Edits to a nanobody directed at a bacterial cytoplasmic protein

The starting design was a 126-residue nanobody (VHH) that sat against a loop and the neighbouring helices of its target, a bacterial cytoplasmic protein, mainly through CDR1 and CDR2.

Target sequence: MKKAAILTFTSEKSVFFHALINVIDMKDKGMDTILILEGASTKFLEDMVREDRDFHQLYLKLKERAIIGAICFACSKMTKTLELAESEFLPICGSLEGHVPLNEYVEAGYQIITF

Starting design: QVQLQESGGGLVQAGGSLRLSCAASGGIYSIRRMAWFRQAPGKAREFAAGILLYLPITDYEDSVKGRFTISRDNAKNTMYLQMNSLKPEDTAVYYCAAQSTVGGSLSPPPDDFSYWGKGTQVTVSS

The predicted pose of the binder on its target:
């Protein structure tokens, strides 16, 4: 089975949208696929979680499929979305100086695809 | 500070089952891995089962493979150990442990785990 980790750093909504639709499609087509929110992309948690925002329907698909693998702790603090991630019971990771360590994914055989 | 609290221990007859729980609180975002260790009377603390928090990867000591199952509930920040087909040899204090950041370059495996619970007794009678 092919394994892919979609890592998002982007601050651009259109780029983030493409990351979301691809990670869902890859998972639905049988890949072992996870999503990692880093950097400025952690701000999009607001657009995902709030019912009236652009990414909410895609977010429901991500949760149903258990696609979200990590939300960066330090970055979600900086974008003021940490409490939102906590209230959603999302996997918050800060084990590498407050950030997500990519080594574990590479060692587990995941291709890293960045947006 | 990460705080770990075990529960679910007790007395059970051989062949029976128990489920242990380990609730995590405090600075939990620095945790990379959690594990169950056990210590029988007069013996060293030994690895029993482990789980990564970001990937569905588990590991088991050979004598518990097929009988024990480790799992995690993110909503409750709780790790579980389902113990089936228990044997008198499984009698031990079971400890929850958590590993912080500096994983793969650490020295001996026991030093990999920075946080420990107080333990819960499991006694398997014949």
């Amino acid at each position: 089975m092919k394994k892919a980790a979609i890592l998002t750093f982007t601050s651009e909504k259109s780029v983030f949208f493409h990351a979301l639709i691809n990670v869902i499609d890859m998972k639905d087509k049988g890949m072992d696929t996870i999503l990692i929110l880093e950097g400025a992309s952690t701000k999009f948690l607001e657009d995902m979680v709030r019912e009236d925002r652009d990414f909410h329907q895609l977010y429901l698909k991500l949760k149903e499929r258990a696609i979200i693998g990590a939300i960066c702790f330090a970055c979600s603090k900086m974008t003021k979305t940490l409490e939102l991630a906590e209230s959603e019971f999302l996997p918050i990771c800060g084990s590498l100086e407050g950030h997500v360590p990519l080594n574990e994914y590479v060692e587990a055989g995941y291709q890293i695809i960045t947006f | 500070q990460v705080q770990l609290q075990e529960s679910g221990g007790g007395l059970v007859q051989a062949g029976g089952s128990l489920r242990l729980s380990c609730a995590a609180s405090g600075g939990i975002y620095s945790i990379r891995r959690m594990a169950w260790f056990r210590q029988a009377p007069g013996k060293a603390r030994e690895f029993a089962a482990g789980i990564l928090l970001y990937l569905p990867i588990t590991d088991y000591e050979d004598s518990v493979k097929g009988r024990f199952t480790i799992s995690r509930d993110n909503a409750k920040n709780t790790m579980y150990l389902q113990m089936n087909s228990l044997k008198p040899e499984d009698t031990a204090v079971y400890y929850c442990a958590a590993q912080s950041t500096v994983g793969g370059s650490l020295s001996p495996p026991p030093d990999d785990f920075s946080y420990w619970g107080k333990g819960t007794q499991v006694t398997v009678s014949s």

Every structure and binding outcome described here came from prediction, and none was measured. Residues are numbered sequentially along each chain, not by an antibody scheme.

In CDR1, binder Y29 lay against target F73, E86 and I92, hydrogen-bonded to E86 and paired its backbone with that of G94. Binder R32 rested on target P101 and E104 and formed a salt bridge with the latter. In CDR2, binder Y54 met target C93, while binder L55 covered target E104, Y105 and Y110. Framework A75 touched target F89.

Mutant 1. Y29W: predicted binding deteriorated versus the starting design. The tyrosine had combined ring packing against target F73 and I92 with a hydrogen bond to E86. Tryptophan is bulkier and lacks the hydroxyl, but the mutant could not be placed reliably, so the cause remained uncertain. The starting design was retained.

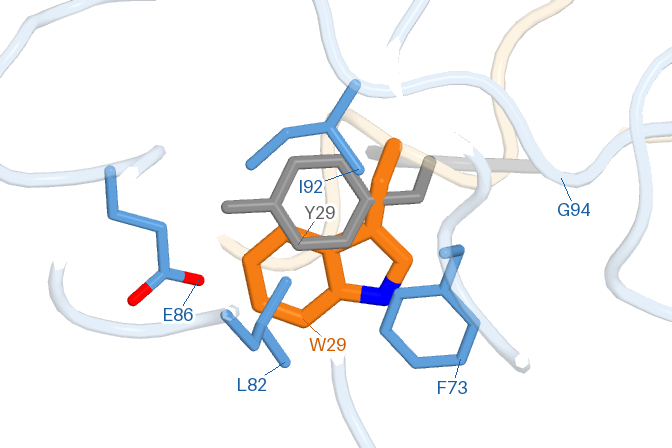
Y29W beside target F73, L82, E86, I92 and G94, with the old side chain gray, the new one orange and target residues blue. In every panel, a dashed line is a polar contact in that particular model; the discussion ignores those that don't recur across predictions.

Mutant 2. L52R strengthened predicted binding to the target. The CDR2 leucine had only grazed target E104, whereas arginine formed a salt bridge with it. A long, positive side chain probably suited this acidic spot better than a hydrocarbon did. The edit was carried forward.

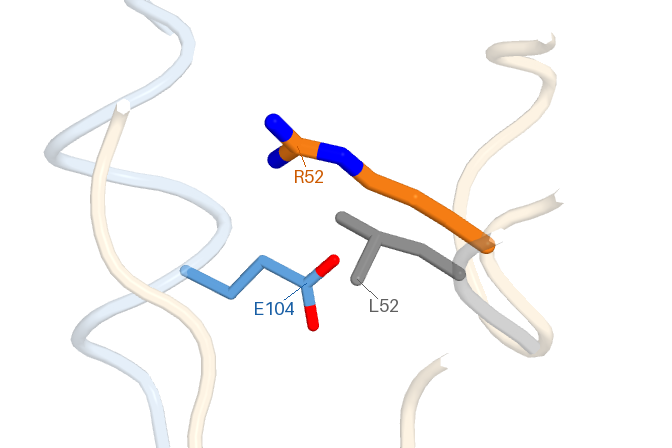
L52R beside target E104.

Mutant 3. When Y29W was put into the binder carrying R52, predicted affinity fell sharply. Binder Y29 had been packing against target F73 and I92, hydrogen-bonding to E86 and pairing its backbone with G94 and S95. Tryptophan again gave no dependable binding mode, so the added salt bridge was evidently not enough to accommodate it. The edit was dropped.

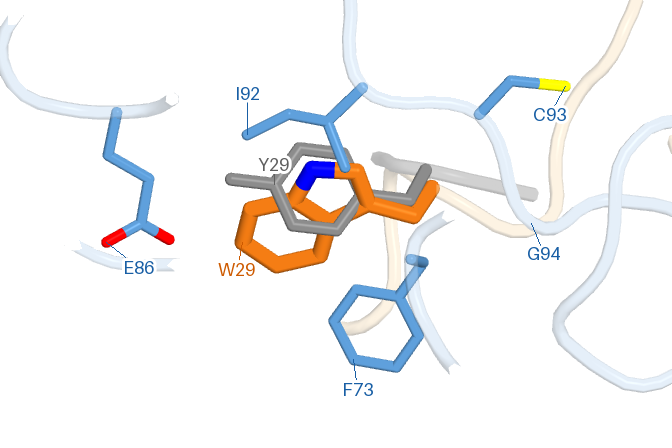
Y29W beside target F73, E86, I92, C93 and G94.

Mutant 4. Y54R with S107L: predicted binding deteriorated greatly versus the best design so far. Binder Y54 had lain along target P91, I92 and C93, with one hydrogen bond to the I92 backbone and another from its own backbone to Y105. Binder S107, in CDR3, had made no lasting contact. The mutant's placement was uncertain. A charge on this largely nonpolar patch was a plausible cause, although the edits were not separated, and neither was kept.

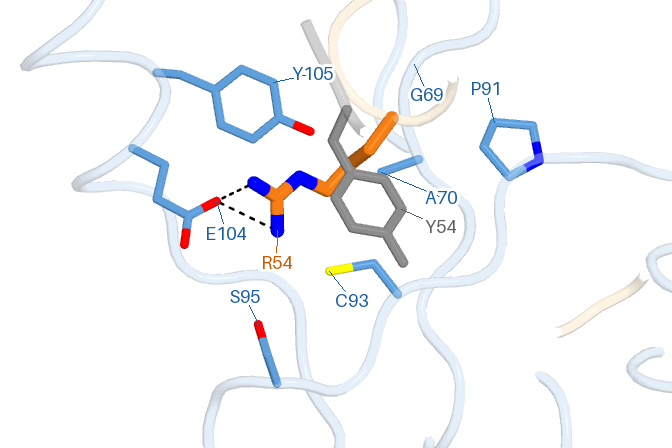
Y54R among target G69, A70, P91, C93, S95, E104 and Y105.

Mutant 5. Y29I, S100A and G103L together greatly weakened predicted binding. Isoleucine removed the ring and hydroxyl that had faced target F73, I92 and E86. In CDR3, binder S100 and G103 had only brushed target S95 and E107, respectively. No reliable complex emerged, which could reflect either the missing aromatic ring or an altered CDR3 shape. All three edits were discarded.

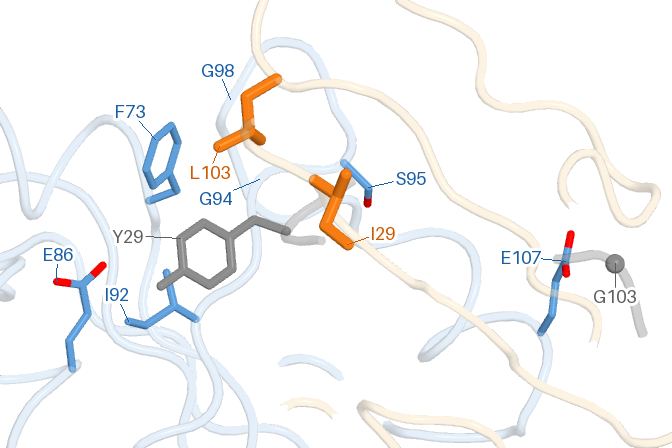
Y29I and G103L, with the mutant laid onto the earlier design's pose, near target F73, E86, I92 and E107.

Mutant 6. When L55F was introduced, predicted affinity fell steeply. The CDR2 leucine had fitted against target E104, Y105 and Y110, and the phenylalanine mutant found no convincing position. Both side chains are hydrophobic, which suggested that the larger, rigid ring was the wrong shape for this site. Leucine stayed.

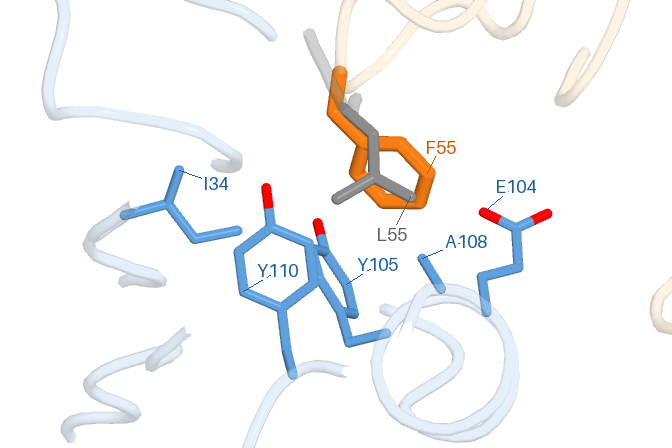
L55F beside target I34, E104, Y105, A108 and Y110.

Mutant 7. V102Y: predicted binding held about steady versus the best design so far. The CDR3 valine had touched target E104 and hydrogen-bonded through its backbone to target N103. Tyrosine instead lay against N103 and E107 and hydrogen-bonded to E107. One set of polar contacts seemed to have been traded for another of similar worth, and valine was retained.

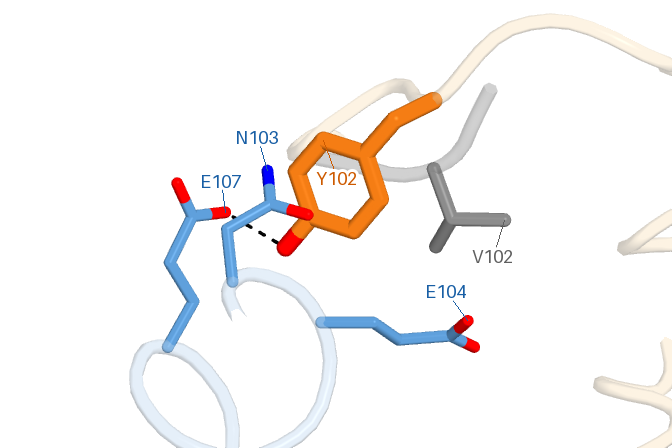
V102Y beside target N103, E104 and E107.

Mutant 8. S30R left predicted binding essentially unchanged. Serine and arginine alike only skimmed target S95 from this CDR1 position, and the new charge found no partner. Neighbouring binder Y29 gained packing against target C93 and G94 but lost its hydrogen bond to E86, changes that may have cancelled. The mutant was not adopted.

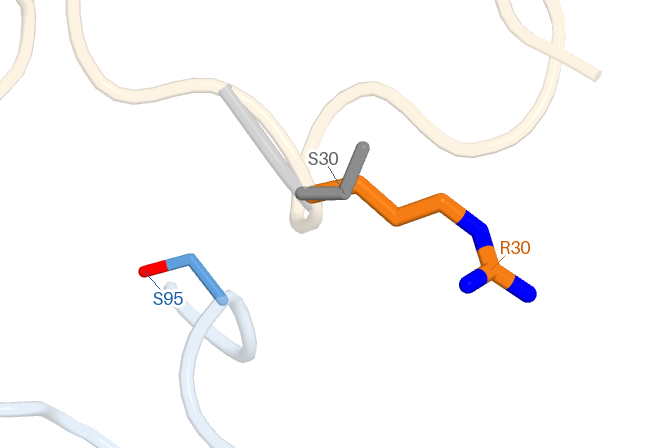
S30R beside target S95.

Mutant 9. When S30R and Y54L were put in together, predicted affinity rose. Binder R30 remained at the fringe of target G94 and S95. Binder L54 gave up the tyrosine's hydrogen bonds and its contacts with target P91 and I92, and settled against C93, V100, P101, E104 and Y105. Since S30R alone had been neutral, the gain pointed to Y54L, at least in the presence of R30. Leucine probably fitted this mostly nonpolar patch better than bulky tyrosine or charged arginine. Both edits were carried forward.

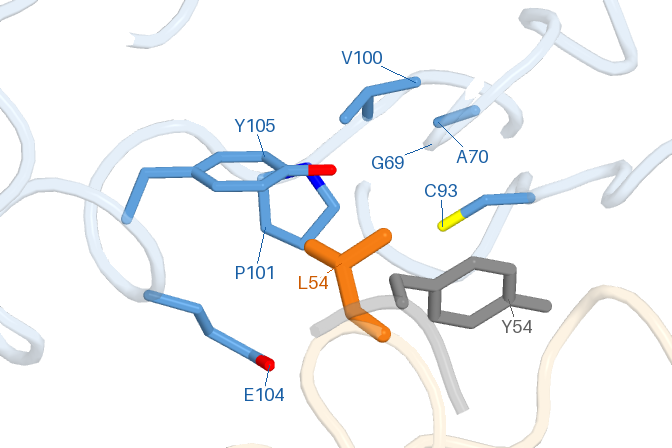
Y54L among target C93, V100, P101, E104 and Y105.

Mutant 10. Y29A with L54I: predicted binding deteriorated severely versus the best design so far. Alanine removed the ring that had met target F73 and I92. Isoleucine branches closer to the backbone than leucine and may have fitted less well between target C93 and Y105. The mutant could not be positioned with confidence, and the loss could not be assigned to either edit. Neither was kept.

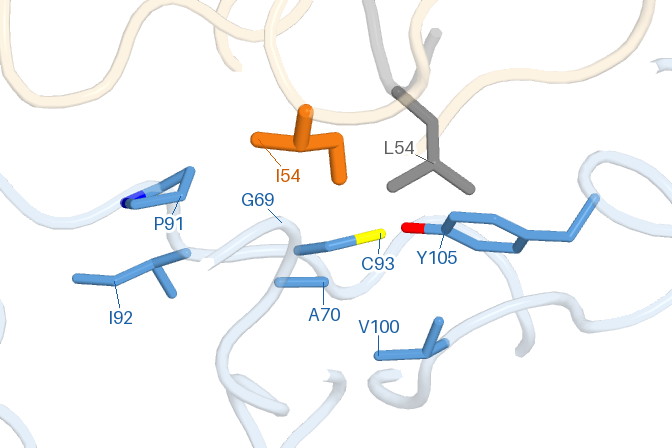
L54I among target P91, I92, C93, V100 and Y105.

Mutant 11. Y29W with I31L strengthened predicted binding. Binder W29 kept the contact with target F73 and the backbone pairing with G94 and S95. It gave up I92 and the E86 hydrogen bond and lay against target G94 and G98, glycines whose exposed backbone can accept a flat ring. Binder residue 31 only grazed target S95 before and after, and binder L54 lost contact with target V100. Tryptophan had fared poorly twice, so its acceptance here presumably depended on I31L, on the inherited R30 and L54, or on some combination. Both edits were carried forward.

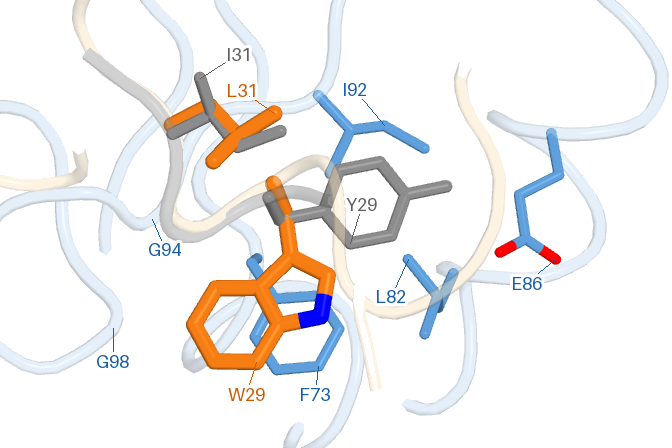
Y29W and I31L with target F73, L82, E86, I92, G94 and G98.

Mutant 12. When L31T and L55I were introduced, predicted affinity fell. Binder T31 stayed marginal to target S95, and binder I55 met target Y105 and Y110 as leucine had. Nearby, binder R32 exchanged its hydrogen bond to the target S95 backbone for one to N103. That shift may have mattered, but contacts at the edited positions did not explain the decline. Both leucines were retained.

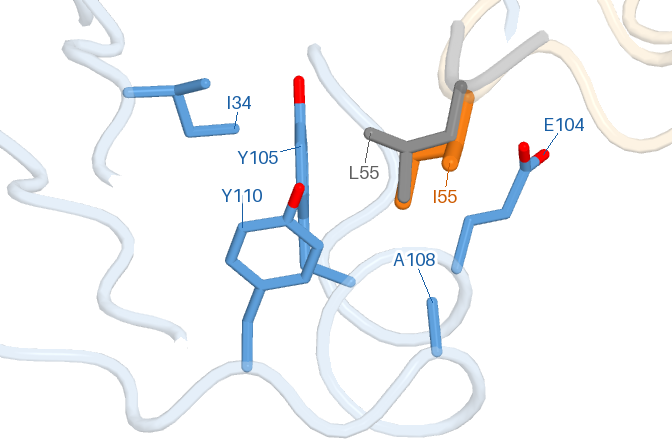
L55I beside target I34, E104, Y105, A108 and Y110.

Mutant 13. G104Y, L106G and S114D: predicted binding improved over the best design so far. None of these CDR3 positions had been in steady contact with the target. The new binder Y104 lay against target E104 and hydrogen-bonded to it, while binder G106 and D114 remained unengaged and binder R32 lost its packing against target P101. The tyrosine offered the most direct explanation, although the other edits could have helped by reshaping the loop. All three were carried forward.

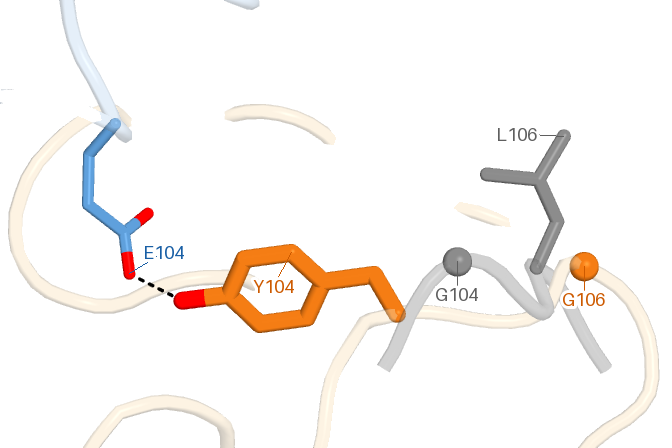
G104Y and L106G near target E104, with the old binder laid onto the new pose.

Mutant 14. P56G with S100L weakened predicted binding. Binder position 56, in CDR2, made no lasting contact in either form, and leucine at binder position 100 lost the serine's faint touch on target S95. Binder R32 regained target P101, but binder Y104 lost both its packing and its hydrogen bond with target E104. The edits probably acted indirectly through loop shape, and both were dropped.

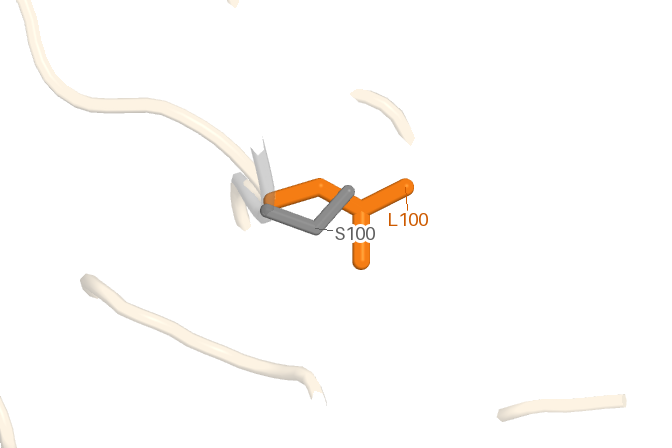
S100L, with no target residue close enough to be drawn.

Mutant 15. When L53W, D112E and F113Y were put into the binder, predicted affinity fell sharply. The CDR2 tryptophan gained only a glancing contact with target I92, and the two CDR3 positions stayed off the interface. Meanwhile, binder R32 lost its salt bridge with target E104 and its hydrogen bond to the S95 backbone, and binder Y104 lost its hydrogen bond to target E104. Disruption of this polar network was the likely cost, though no single edit could be blamed. None was kept.

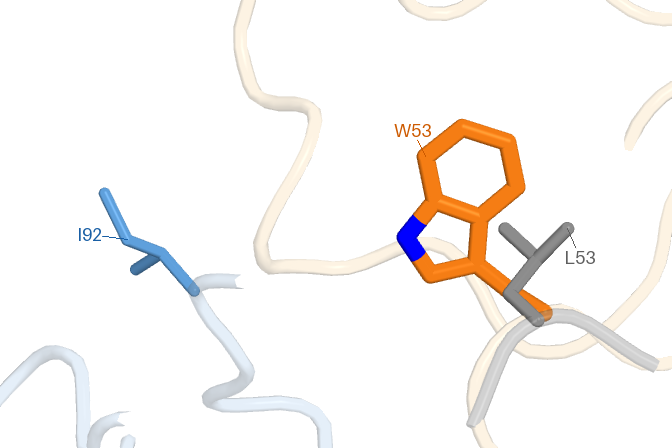
L53W beside target I92.

Mutant 16. W29N with R32F: predicted binding deteriorated greatly versus the best design so far. Binder N29 still touched target F73 and paired with the G94 backbone, but lost the packing against G94 and the backbone bond to S95. Binder F32 rested on target E104 and could supply neither arginine's salt bridge nor its hydrogen bond to S95. Binder L55 shifted from target Y110 to E104, binder Y104 moved its hydrogen bond from target E104 to N103, and binder R52 gained a salt bridge with target E107. These new contacts apparently did not offset the CDR1 losses, and both edits were discarded.

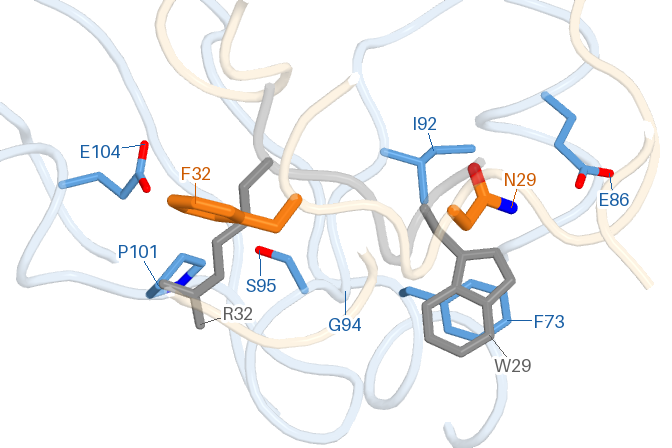
W29N and R32F with target F73, G94, S95, P101 and E104.

The best design overall was mutant 13, which carried Y29W, S30R, I31L, L52R, Y54L, G104Y, L106G and S114D. Its predicted binding was far better than that of the starting design, and its interface was modelled with moderate confidence.

Final design: QVQLQESGGGLVQAGGSLRLSCAASGGIWRLRRMAWFRQAPGKAREFAAGIRLLLPITDYEDSVKGRFTISRDNAKNTMYLQMNSLKPEDTAVYYCAAQSTVGYSGSPPPDDFDYWGKGTQVTVSS

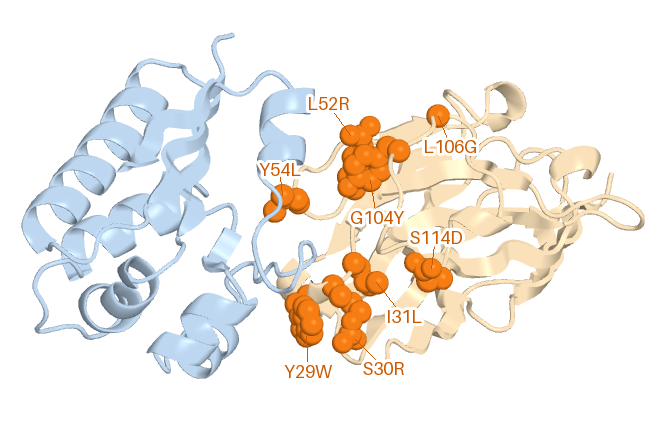
The whole final complex, with the target pale blue, the binder pale orange and side chains that differ from the start shown as orange spheres.

For this target, the predictions favored an aromatic residue at binder position 29, lying against target F73 with its backbone paired to G94 and S95. Tyrosine served from the outset, whereas tryptophan was favored only alongside R30, L31 and L54. Leucines were preferred at binder positions 54 and 55, covering target C93, P101, Y105 and Y110, while framework A75 remained against target F89. Target E104 was best met by positive or hydrogen-bonding side chains, namely binder R32 and Y104. Arginine at binder position 52 also helped when introduced, although its salt bridge was not among the final design's main contacts.

The predictions disfavored phenylalanine at binder position 55. They also disfavored combinations that placed a smaller, nonaromatic residue at 29, phenylalanine at 32, arginine at 54, or isoleucine at 54 or 55. Edits at positions with little target contact carried risk as well, since predicted binding fell when they were accompanied by the loss of bonds to target E104.